Side-chain swaps in a minibinder against an OmpR/PhoB-type protein

The target is an OmpR/PhoB-type domain-containing protein from Acidihalobacter, and the sequence used may be only part of it. The site is a broad surface of helices, strands and loops, where exposed leucines lie among charged side chains.

Target sequence: MQLLLLSEPNQPAARLQTSLRSRSESVHEFPWPQADDGTEWPATEAAILCGRDDRVVACVATTRARIGKAALVVVAPLSHAGRLAALEHGADDCLPDDVHGQQLHQRLLALQAVSPTALHDGHCVVGDLRVGLSSVDVWRDGRHLNLGVREYQLLRLLALNADRTISRGELVERVWGTEADPNDNVLDVYVHRLRGKMDKPFPKPLIQTVRGIGYRLADD

Starting binder, 91 residues: SLNSQIYDLIDFGLEVIFKNPKVRNRKNLAMFRFYADELKKAMKKMSDKDKKELLKKLEKHKEEHEKGKISPMLALFLFKEVFIEYIRKFN

Computed backbone of the complex, before any changes:
């Protein structure tokens, strides 16, 4: 991972640099950016802004502008207002100045992870499936699907949590509440109906059974 | 159950991301899901009293957002701050 480490002048982030390099990271350290200072940073996958207080927040917008869509994490003991301002100006996360290298690495990996869920205006998208969140409209490969209320509620939960397995118990409670008979297989009946509308007519199934656990919506 | 009500509030946060252009991006989704997953692990160690406190805090922020008192960005920030509080307390 190509990392850009931005530290206060005369305050090098030696602890973080050592910790990041022990994980085979390529780390390039620079001072905090100044507006229009002409400094060229190497291409980066992620940037880390290091500071000792809220003053580092003034650098967030400039850093975001220079790194484009790359991950940006602030490492500093920010106030509550400082953390909010950092996020508003383009930071993706804020961590305390004593963050362990493992925790920082986990945040960077989460920010780098490829999401199978495409982000669209008011919809969840999984493969060629589009699930409306404000409307109850559902499409598969551009074809509108006519779902019942419980079928839509089930699909919506799976789509909001795409690629995650939801247990049978959670699905039953969240869709049917206390209405479901615990000896009833209502979930399996509705999964079957839903599959008949959105999976069986199409080449690739999206509703996955996780044996002994529950169900998952995924474009595997 | 208290778990199901908290899960509904987590899903409300996800809907805020999908419905609001200013916060609709892969990084917000990734970080919100990361903290939500850590919260779910912490919930295994929480009493019903702790879960009721967590639920009340999240419900307050949801209600403030639905009433237009706080922006989508602020709502997501406050949700994540509550998640972090309880993750630290129980992890």
């Amino acid at each position: 991972m190509q990392l850009l480490l931005l530290s206060e002048p005369n305050q090098p982030a030696a602890r973080l640099q050592t910790s990041l390099r022990s994980r085979s990271e390529s780390v390039h350290e620079f001072p905090w950016p100044q507006a229009d200072d002409g400094t060229e940073w190497p291409a980066t996958e992620a940037a880390i802004l290091c500071g000792r207080d809220d003053r580092v927040v003034a650098c967030v917008a400039t850093t975001r502008a220079r790194i484009g869509k790359a991950a940006l994490v602030v490492v500093a003991p920010l106030s509550h207002a400082g953390r909010l301002a950092a996020l508003e100006h383009g930071a993706d996360d804020c961590l305390p100045d004593d963050v362990h290298g493992q925790q920082l690495h986990q945040r960077l990996l989460a920010l780098q992870a490829v999401s199978p869920t495409a982000l669209h205006d008011g919809h969840c998208v999984v493969g060629d499936l589009r699930v409306g969140l404000s409307s109850v409209d559902v499409w598969r490969d551009g074809r509108h699907l006519n779902l019942g209320v419980r079928e839509y509620q089930l699909l919506r939960l799976l789509a909001l949590n795409a690629d995650r397995t939801i247990s049978r118990g959670e699905l039953v409670e969240r869709v049917w509440g206390t209405e479901a008979d615990p000896n009833d297989n209502v979930l399996d009946v509705y999964v079957h109906r839903l599959r008949g509308k959105m999976d069986k007519p199409f080449p690739k199934p999206l509703i996955q059974t996780v044996r002994g656990i529950g169900y998952r919506l995924a474009d595997d | 159950s208290l778990n199901s009500q908290i899960y509904d509030l987590i899903d409300f946060g996800l809907e805020v991301i999908f419905k609001n252009p200013k916060v609709r991006n892969r990084k917000n989704l990734a970080m919100f899901r990361f903290y939500a997953d850590e919260l779910k692990k912490a919930m295994k160690k929480m009493s019903d009293k702790d879960k009721k406190e967590l639920l009340k805090k999240l419900e307050k922020h949801k209600e403030e957002h639905e009433k237009g008192k706080i922006s989508p960005m602020l709502a997501l920030f406050l949700f994540k701050e509550v998640f972090i509080e309880y993750i630290r307390k129980f992890n």

The structures, and every effect on binding described here, come from a computational model's assessment of the interface, with nothing measured. Each design is compared with the template, the best binder up to that point, and swaps always name binder residues.

The first design carries Lys27Leu, and the predicted effect is strongly negative. In the binder's second helix, Lys27 hydrogen bonds to the backbone of target Lys69 and rests against Ala71, Asp92 and Leu111. With leucine, the model cannot place the binder reliably. Losing the long side chain's polar tip may cost more than is gained by removing a positive charge near target Arg64.

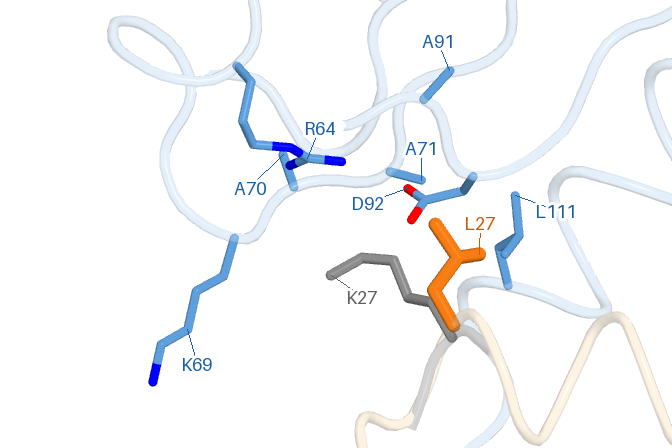
Lys27Leu overlaid on the earlier pose near target Arg64, Lys69, Asp92 and Leu111, with the old side chain gray, the new one orange and target residues blue. Throughout, dashed lines are the polar contacts of just the one model drawn; the discussion ignores those that don't recur across predictions.

Met31Ile has an essentially neutral predicted effect. Met31, one turn along that helix, lies against target Asp93, Ala110 and Leu111. Isoleucine gives up only Ala110, while binder Met73 picks up target Leu87. Either nonpolar side chain seems to serve, and the template keeps methionine.

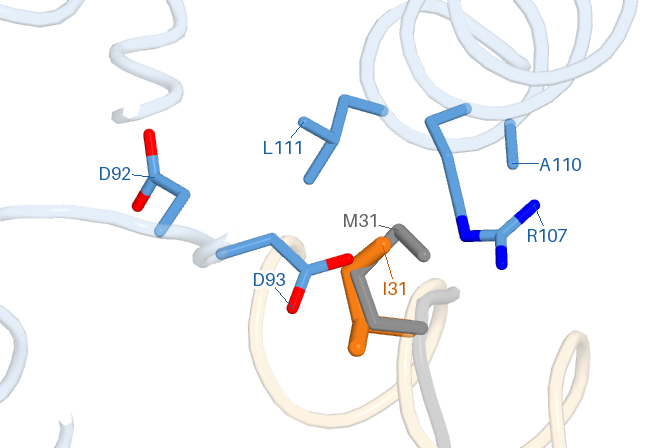
Met31Ile beside target Asp93, Ala110 and Leu111.

For Asp11Met+Asp37Tyr, the predicted effect is sharply negative. In the template, Asp11 of the first helix forms a salt bridge with target Arg174 and a hydrogen bond with Asn161, while Asp37 of the second pairs with Arg164. The variant has no dependable pose. Removing acids that face arginines is a plausible cause, though the swaps cannot be judged separately.

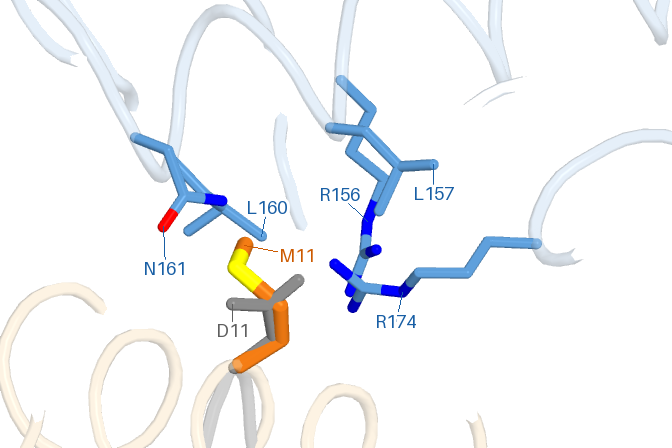
Asp11Met overlaid on the earlier pose near target Leu160, Asn161 and Arg174.

Asn25Asp+Met31Glu also has a large negative predicted effect. The binder's loop residue Asn25 only grazes target Leu119, whereas Met31 sits against Asp93 and Leu111. No convincing complex emerges. Glutamate may be unwelcome between an acid and a leucine, but the loop swap could contribute too.

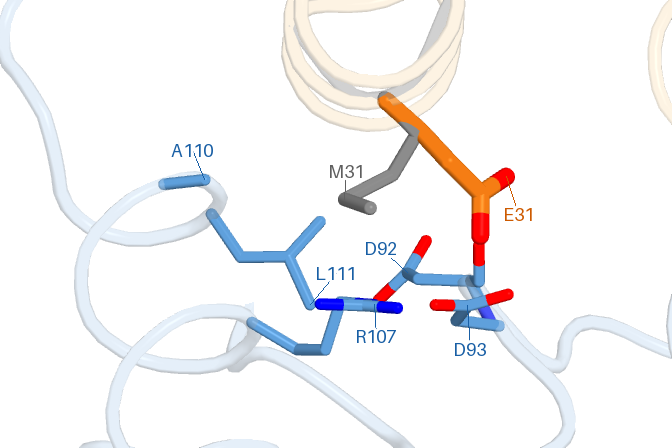
Met31Glu overlaid on the earlier pose near target Asp92, Asp93 and Leu111.

With Leu14Lys+Lys57Glu, the predicted effect is positive. Leu14, in the first helix, simply leans on target Leu160. Lysine preserves that contact and adds hydrogen bonds to the Leu160 backbone and to Asn161, while binder Arg33 shifts its backbone partner from target Leu160 to Ala162. Position 57, in the third helix, makes no lasting target contact before or after. Lysine's greasy stem and polar tip offer the visible explanation, although neither swap is tested alone. Both enter the template.

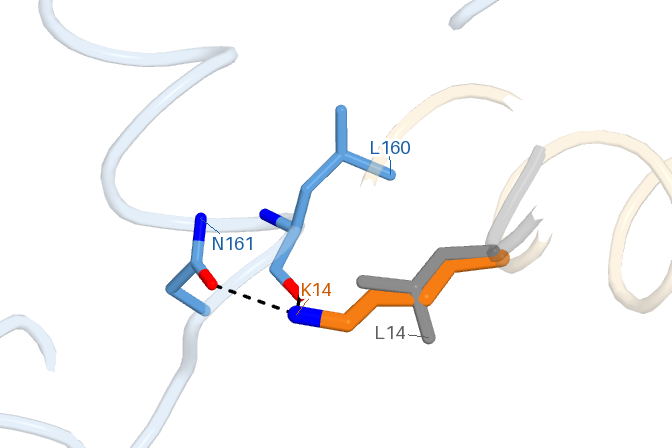
Leu14Lys beside target Leu160 and Asn161.

Met73Phe gives a positive predicted effect. In the template, this fourth-helix methionine touches target Glu88. Phenylalanine reaches Leu84 and Leu87 as well, so its broad ring probably covers the nonpolar face of that target helix better. The swap is carried forward.

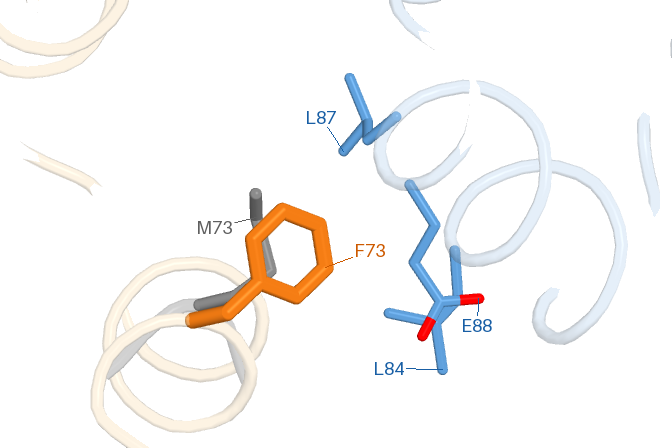
Met73Phe against target Leu84, Leu87 and Glu88.

The predicted effect of Tyr35Arg is negative. Tyr35, in the second helix, lies against target Asp93 and hydrogen bonds to it. Arginine makes a salt bridge there and bonds to the Cys94 backbone, but it also approaches target Arg107, and binder Lys80 loses its own bridge to Asp93. Repulsion from Arg107 may outweigh the new pairing.

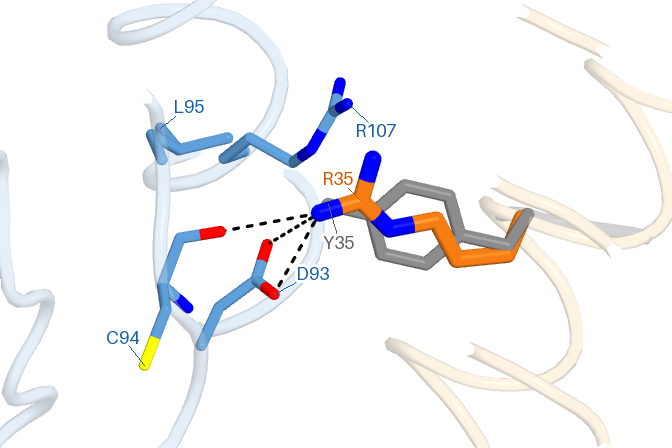
Tyr35Arg among target Asp93, Cys94 and Arg107.

Met31Asn likewise has a negative predicted effect. Asparagine hydrogen bonds to target Arg107 and the Asp92 backbone and still touches Leu111, but gives up methionine's packing against Asp93 and Ala110. Binder Lys27, Phe34 and Lys80 also lose contacts. Since isoleucine is tolerated, this spot appears to value nonpolar bulk over added hydrogen bonds.

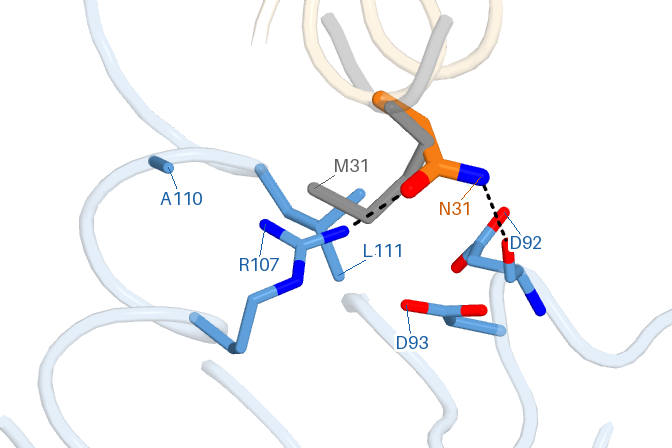
Mеt31Asn near target Asp92, Arg107 and Leu111.

For Arg24Gln+Leu29Lys, the predicted effect is heavily negative. The binder's Arg24 lies along the target loop from Leu119 to Asp121, forming a salt bridge with the latter. Glutamine bonds to the His120 backbone but loses that bridge. In the second helix, Lys29 adds hydrogen bonds to target Ser115 and the Thr117 backbone, where leucine made little contact. The missing charge pair may be the main cost, but the swaps are not separated.

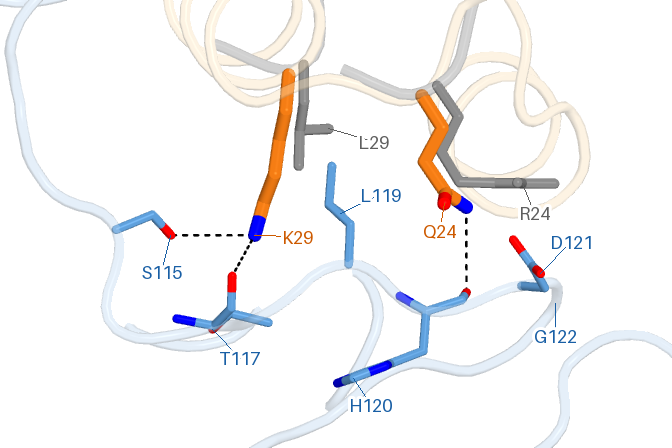
Arg24Gln+Leu29Lys along target Ser115, Thr117, Leu119, His120 and Asp121.

Phe77Trp produces a large negative predicted effect. Phe77, in the fourth helix, nestles among target His80, Arg83, Leu84 and Leu87. Tryptophan retains these except for Arg83, and elsewhere binder Phe34 parts from target Gln106 and binder Lys80 from Asp93. The larger ring may fit poorly enough to nudge the whole binder.

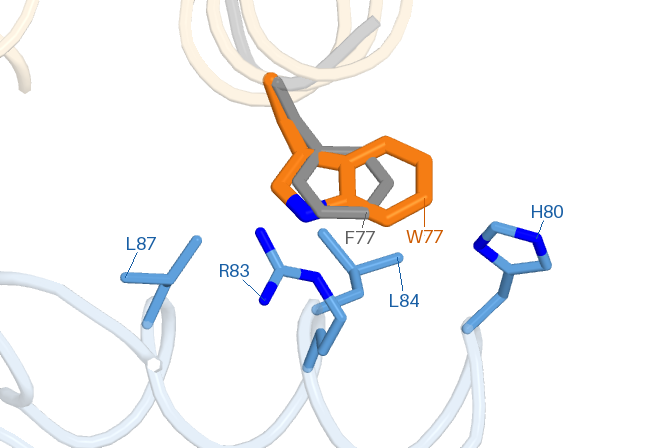
Phe77Trp among target His80, Arg83, Leu84 and Leu87.

With Tyr7Arg, the predicted effect is strongly negative. Tyr7, in the first helix, rests on target Glu170 and Arg174, with a backbone hydrogen bond to the latter. The variant's placement is too uncertain to interpret. Arginine could in principle pair with Glu170, but it replaces a flat ring with a like charge next to Arg174, which may explain the loss.

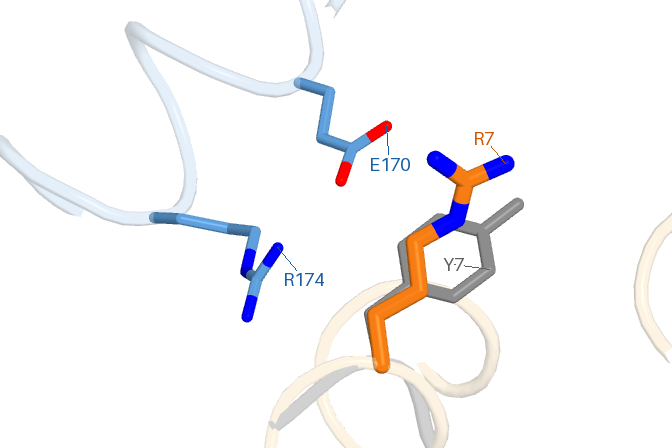
Tyr7Arg overlaid on the earlier pose beside target Glu170 and Arg174.

Lys14Pro+Phe73Trp has a steeply negative predicted effect. The model finds no reliable arrangement. Proline cannot reproduce lysine's hydrogen bonds to target Leu160 and Asn161, and it tends to disrupt helices. Tryptophan may also crowd target Leu84 and Leu87, but this pairing cannot show whether position 73 accepts it.

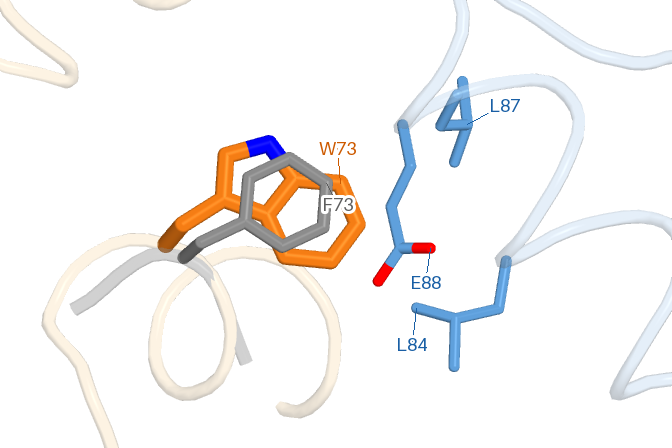
Phe73Trp near target Leu84, Leu87 and Glu88.

The predicted effect of Ser1Asn is large and negative. At the binder's N-terminus, serine hydrogen bonds to target Glu173 through both backbone and side chain. Asparagine leaves the complex without a trustworthy pose. The small hydroxyl may suit the local geometry, but the contacts hardly explain so great a change.

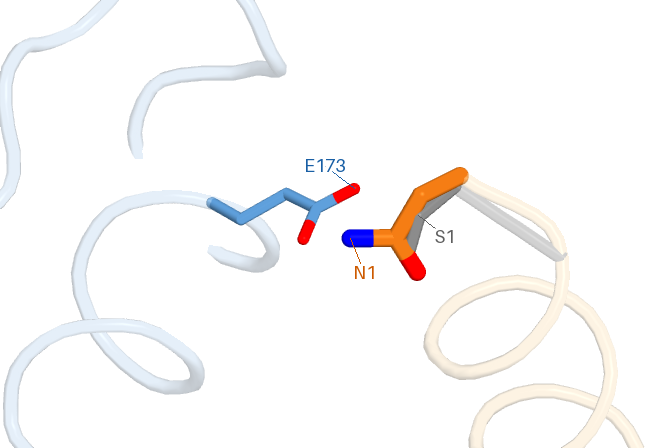
Ser1Asn overlaid on the earlier pose beside target Glu173.

Tyr35Glu comes out about neutral in its predicted effect. Glutamate trades tyrosine's hydrogen bond to target Asp93 for a salt bridge with Arg107, while placing a like charge near Asp93. Binder Glu81 gains a hydrogen bond to target His80. Binder Lys80 again loses its bridge, so that loss alone is unlikely to explain the arginine result. Between opposite target charges, attraction and repulsion may roughly cancel here. Tyrosine stays in the template.

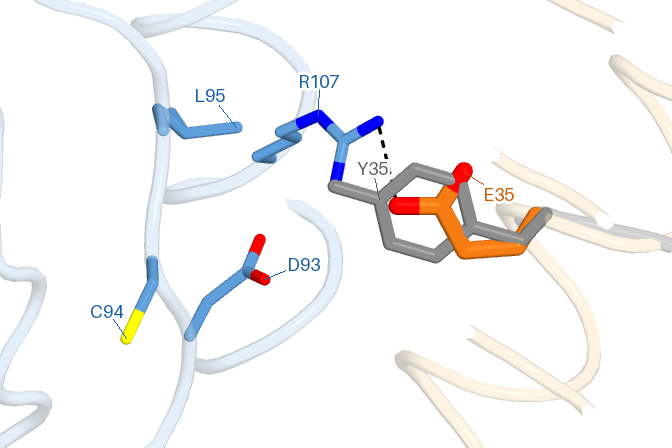
Tyr35Glu between target Asp93 and Arg107.

For Ser4Arg+Tyr35Leu, the predicted effect is severely negative. In the template, Ser4 of the first helix hydrogen bonds to target Glu173, and Tyr35 to Asp93. The variant cannot be positioned with confidence. Arginine may be too bulky and too near target Arg174, while leucine offers Asp93 no polar partner. Either or both could be responsible.

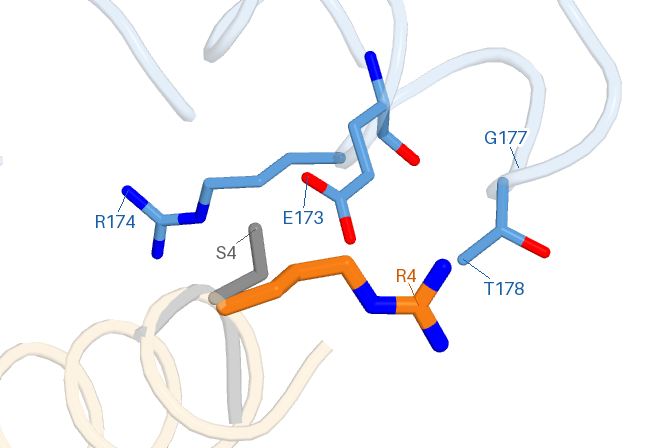
Ser4Arg overlaid on the earlier pose near target Glu173, Arg174 and Thr178.

Arg26Gln has a positive predicted effect. Early in the second helix, the template's Arg26 merely brushes target Ser115 and Leu119. Glutamine hydrogen bonds to Ser115 and the Thr117 backbone and settles against Leu119. A shorter, neutral amide seems better matched to this uncharged stretch of loop, and it joins the template.

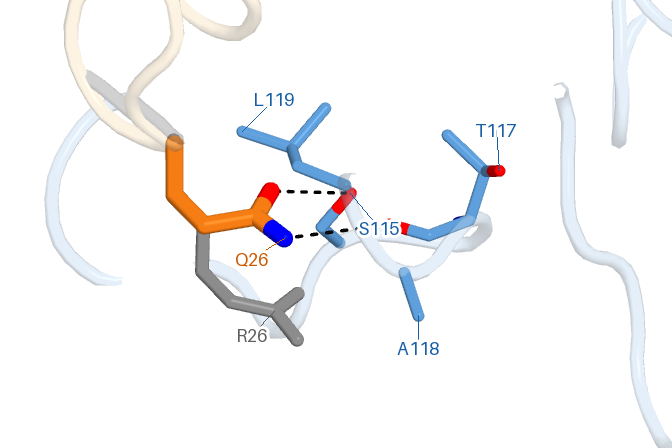
Arg26Gln beside target Ser115, Thr117 and Leu119.

With Lys14Tyr+Phe34Met, the predicted effect is strongly negative. Tyrosine loses lysine's contacts with target Leu160 and Asn161 and only skims Arg150. In the second helix, Phe34 spans target Gln106, Arg107 and Ala110, whereas methionine keeps just Arg107. Binder Glu38 gains a salt bridge to that arginine, but binder Ser1, Ser4 and Asp11 lose hydrogen bonds. The first helix appears to slip, though neither swap can be singled out.

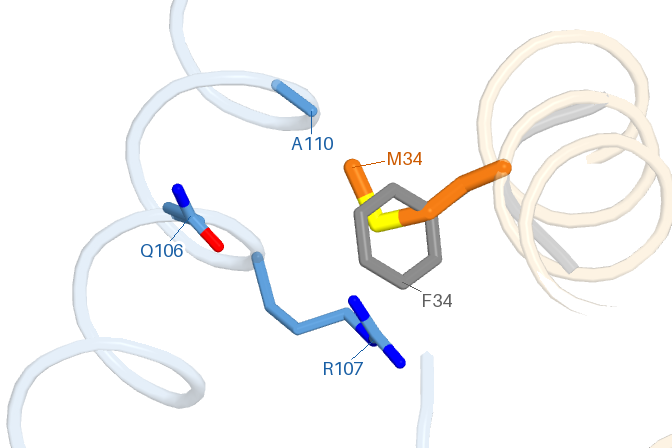
Phe34Met near target Gln106, Arg107 and Ala110, with the old binder overlaid on the new pose.

Phe77Thr yields a large negative predicted effect. Threonine touches only target Leu84, abandoning His80, Arg83 and Leu87, and a new hydrogen bond from binder Glu81 to His80 does not compensate. Taken with the tryptophan result, this suggests a spot that fits phenylalanine closely.

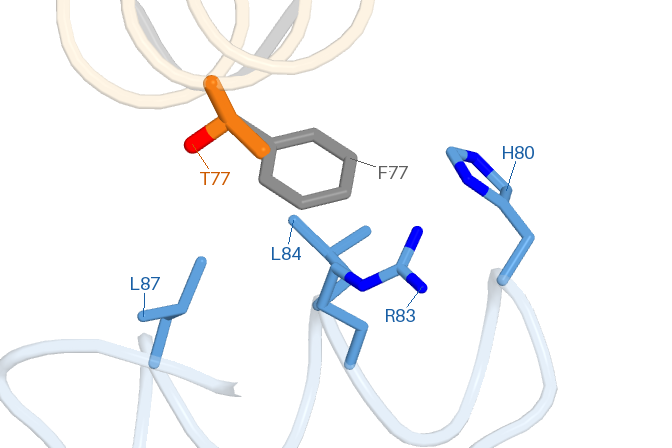
Phe77Thr among target His80, Arg83, Leu84 and Leu87.

The best design overall carries Leu14Lys+Lys57Glu+Met73Phe+Arg26Gln. Its predicted effect relative to the starting binder is strongly positive, and its interface is modelled with confidence.

Final sequence: SLNSQIYDLIDFGKEVIFKNPKVRNQKNLAMFRFYADELKKAMKKMSDKDKKELLKELEKHKEEHEKGKISPFLALFLFKEVFIEYIRKFN

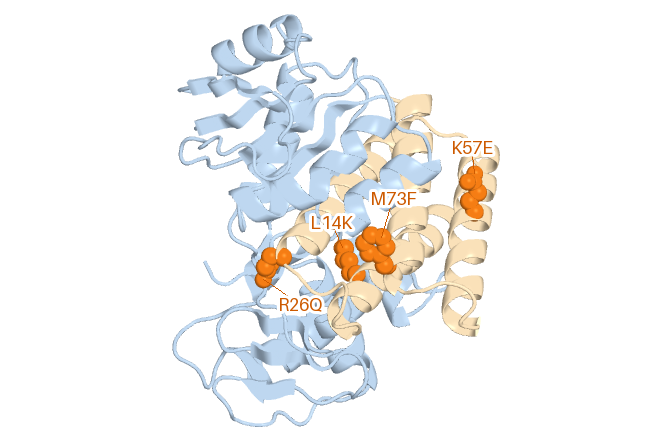
The final complex, with the target pale blue, the binder pale orange and side chains that differ from the start as orange spheres.

The predictions favor nonpolar side chains of the right size at the target's exposed leucines: binder Phe73 and Phe77 over Leu84 and Leu87, and methionine or isoleucine at binder position 31 beside Leu111. They favor polar tips that reach the target backbone, as with binder Gln26, Lys27 and probably Lys14. Binder Ser1 and Tyr7 are best retained, and position 35 accepts tyrosine or glutamate. With less direct evidence, the predictions support keeping binder Ser4, Phe34 and the salt bridges from binder Asp11, Arg24 and Asp37 to target Arg174, Asp121 and Arg164.

They disfavor arginine at binder positions 7 and 35, both next to target arginines, along with leucine at 27, a small polar residue at 31, and tryptophan or threonine at 77. An added hydrogen bond or salt bridge seems to help mainly when the existing packing and charge pairs survive.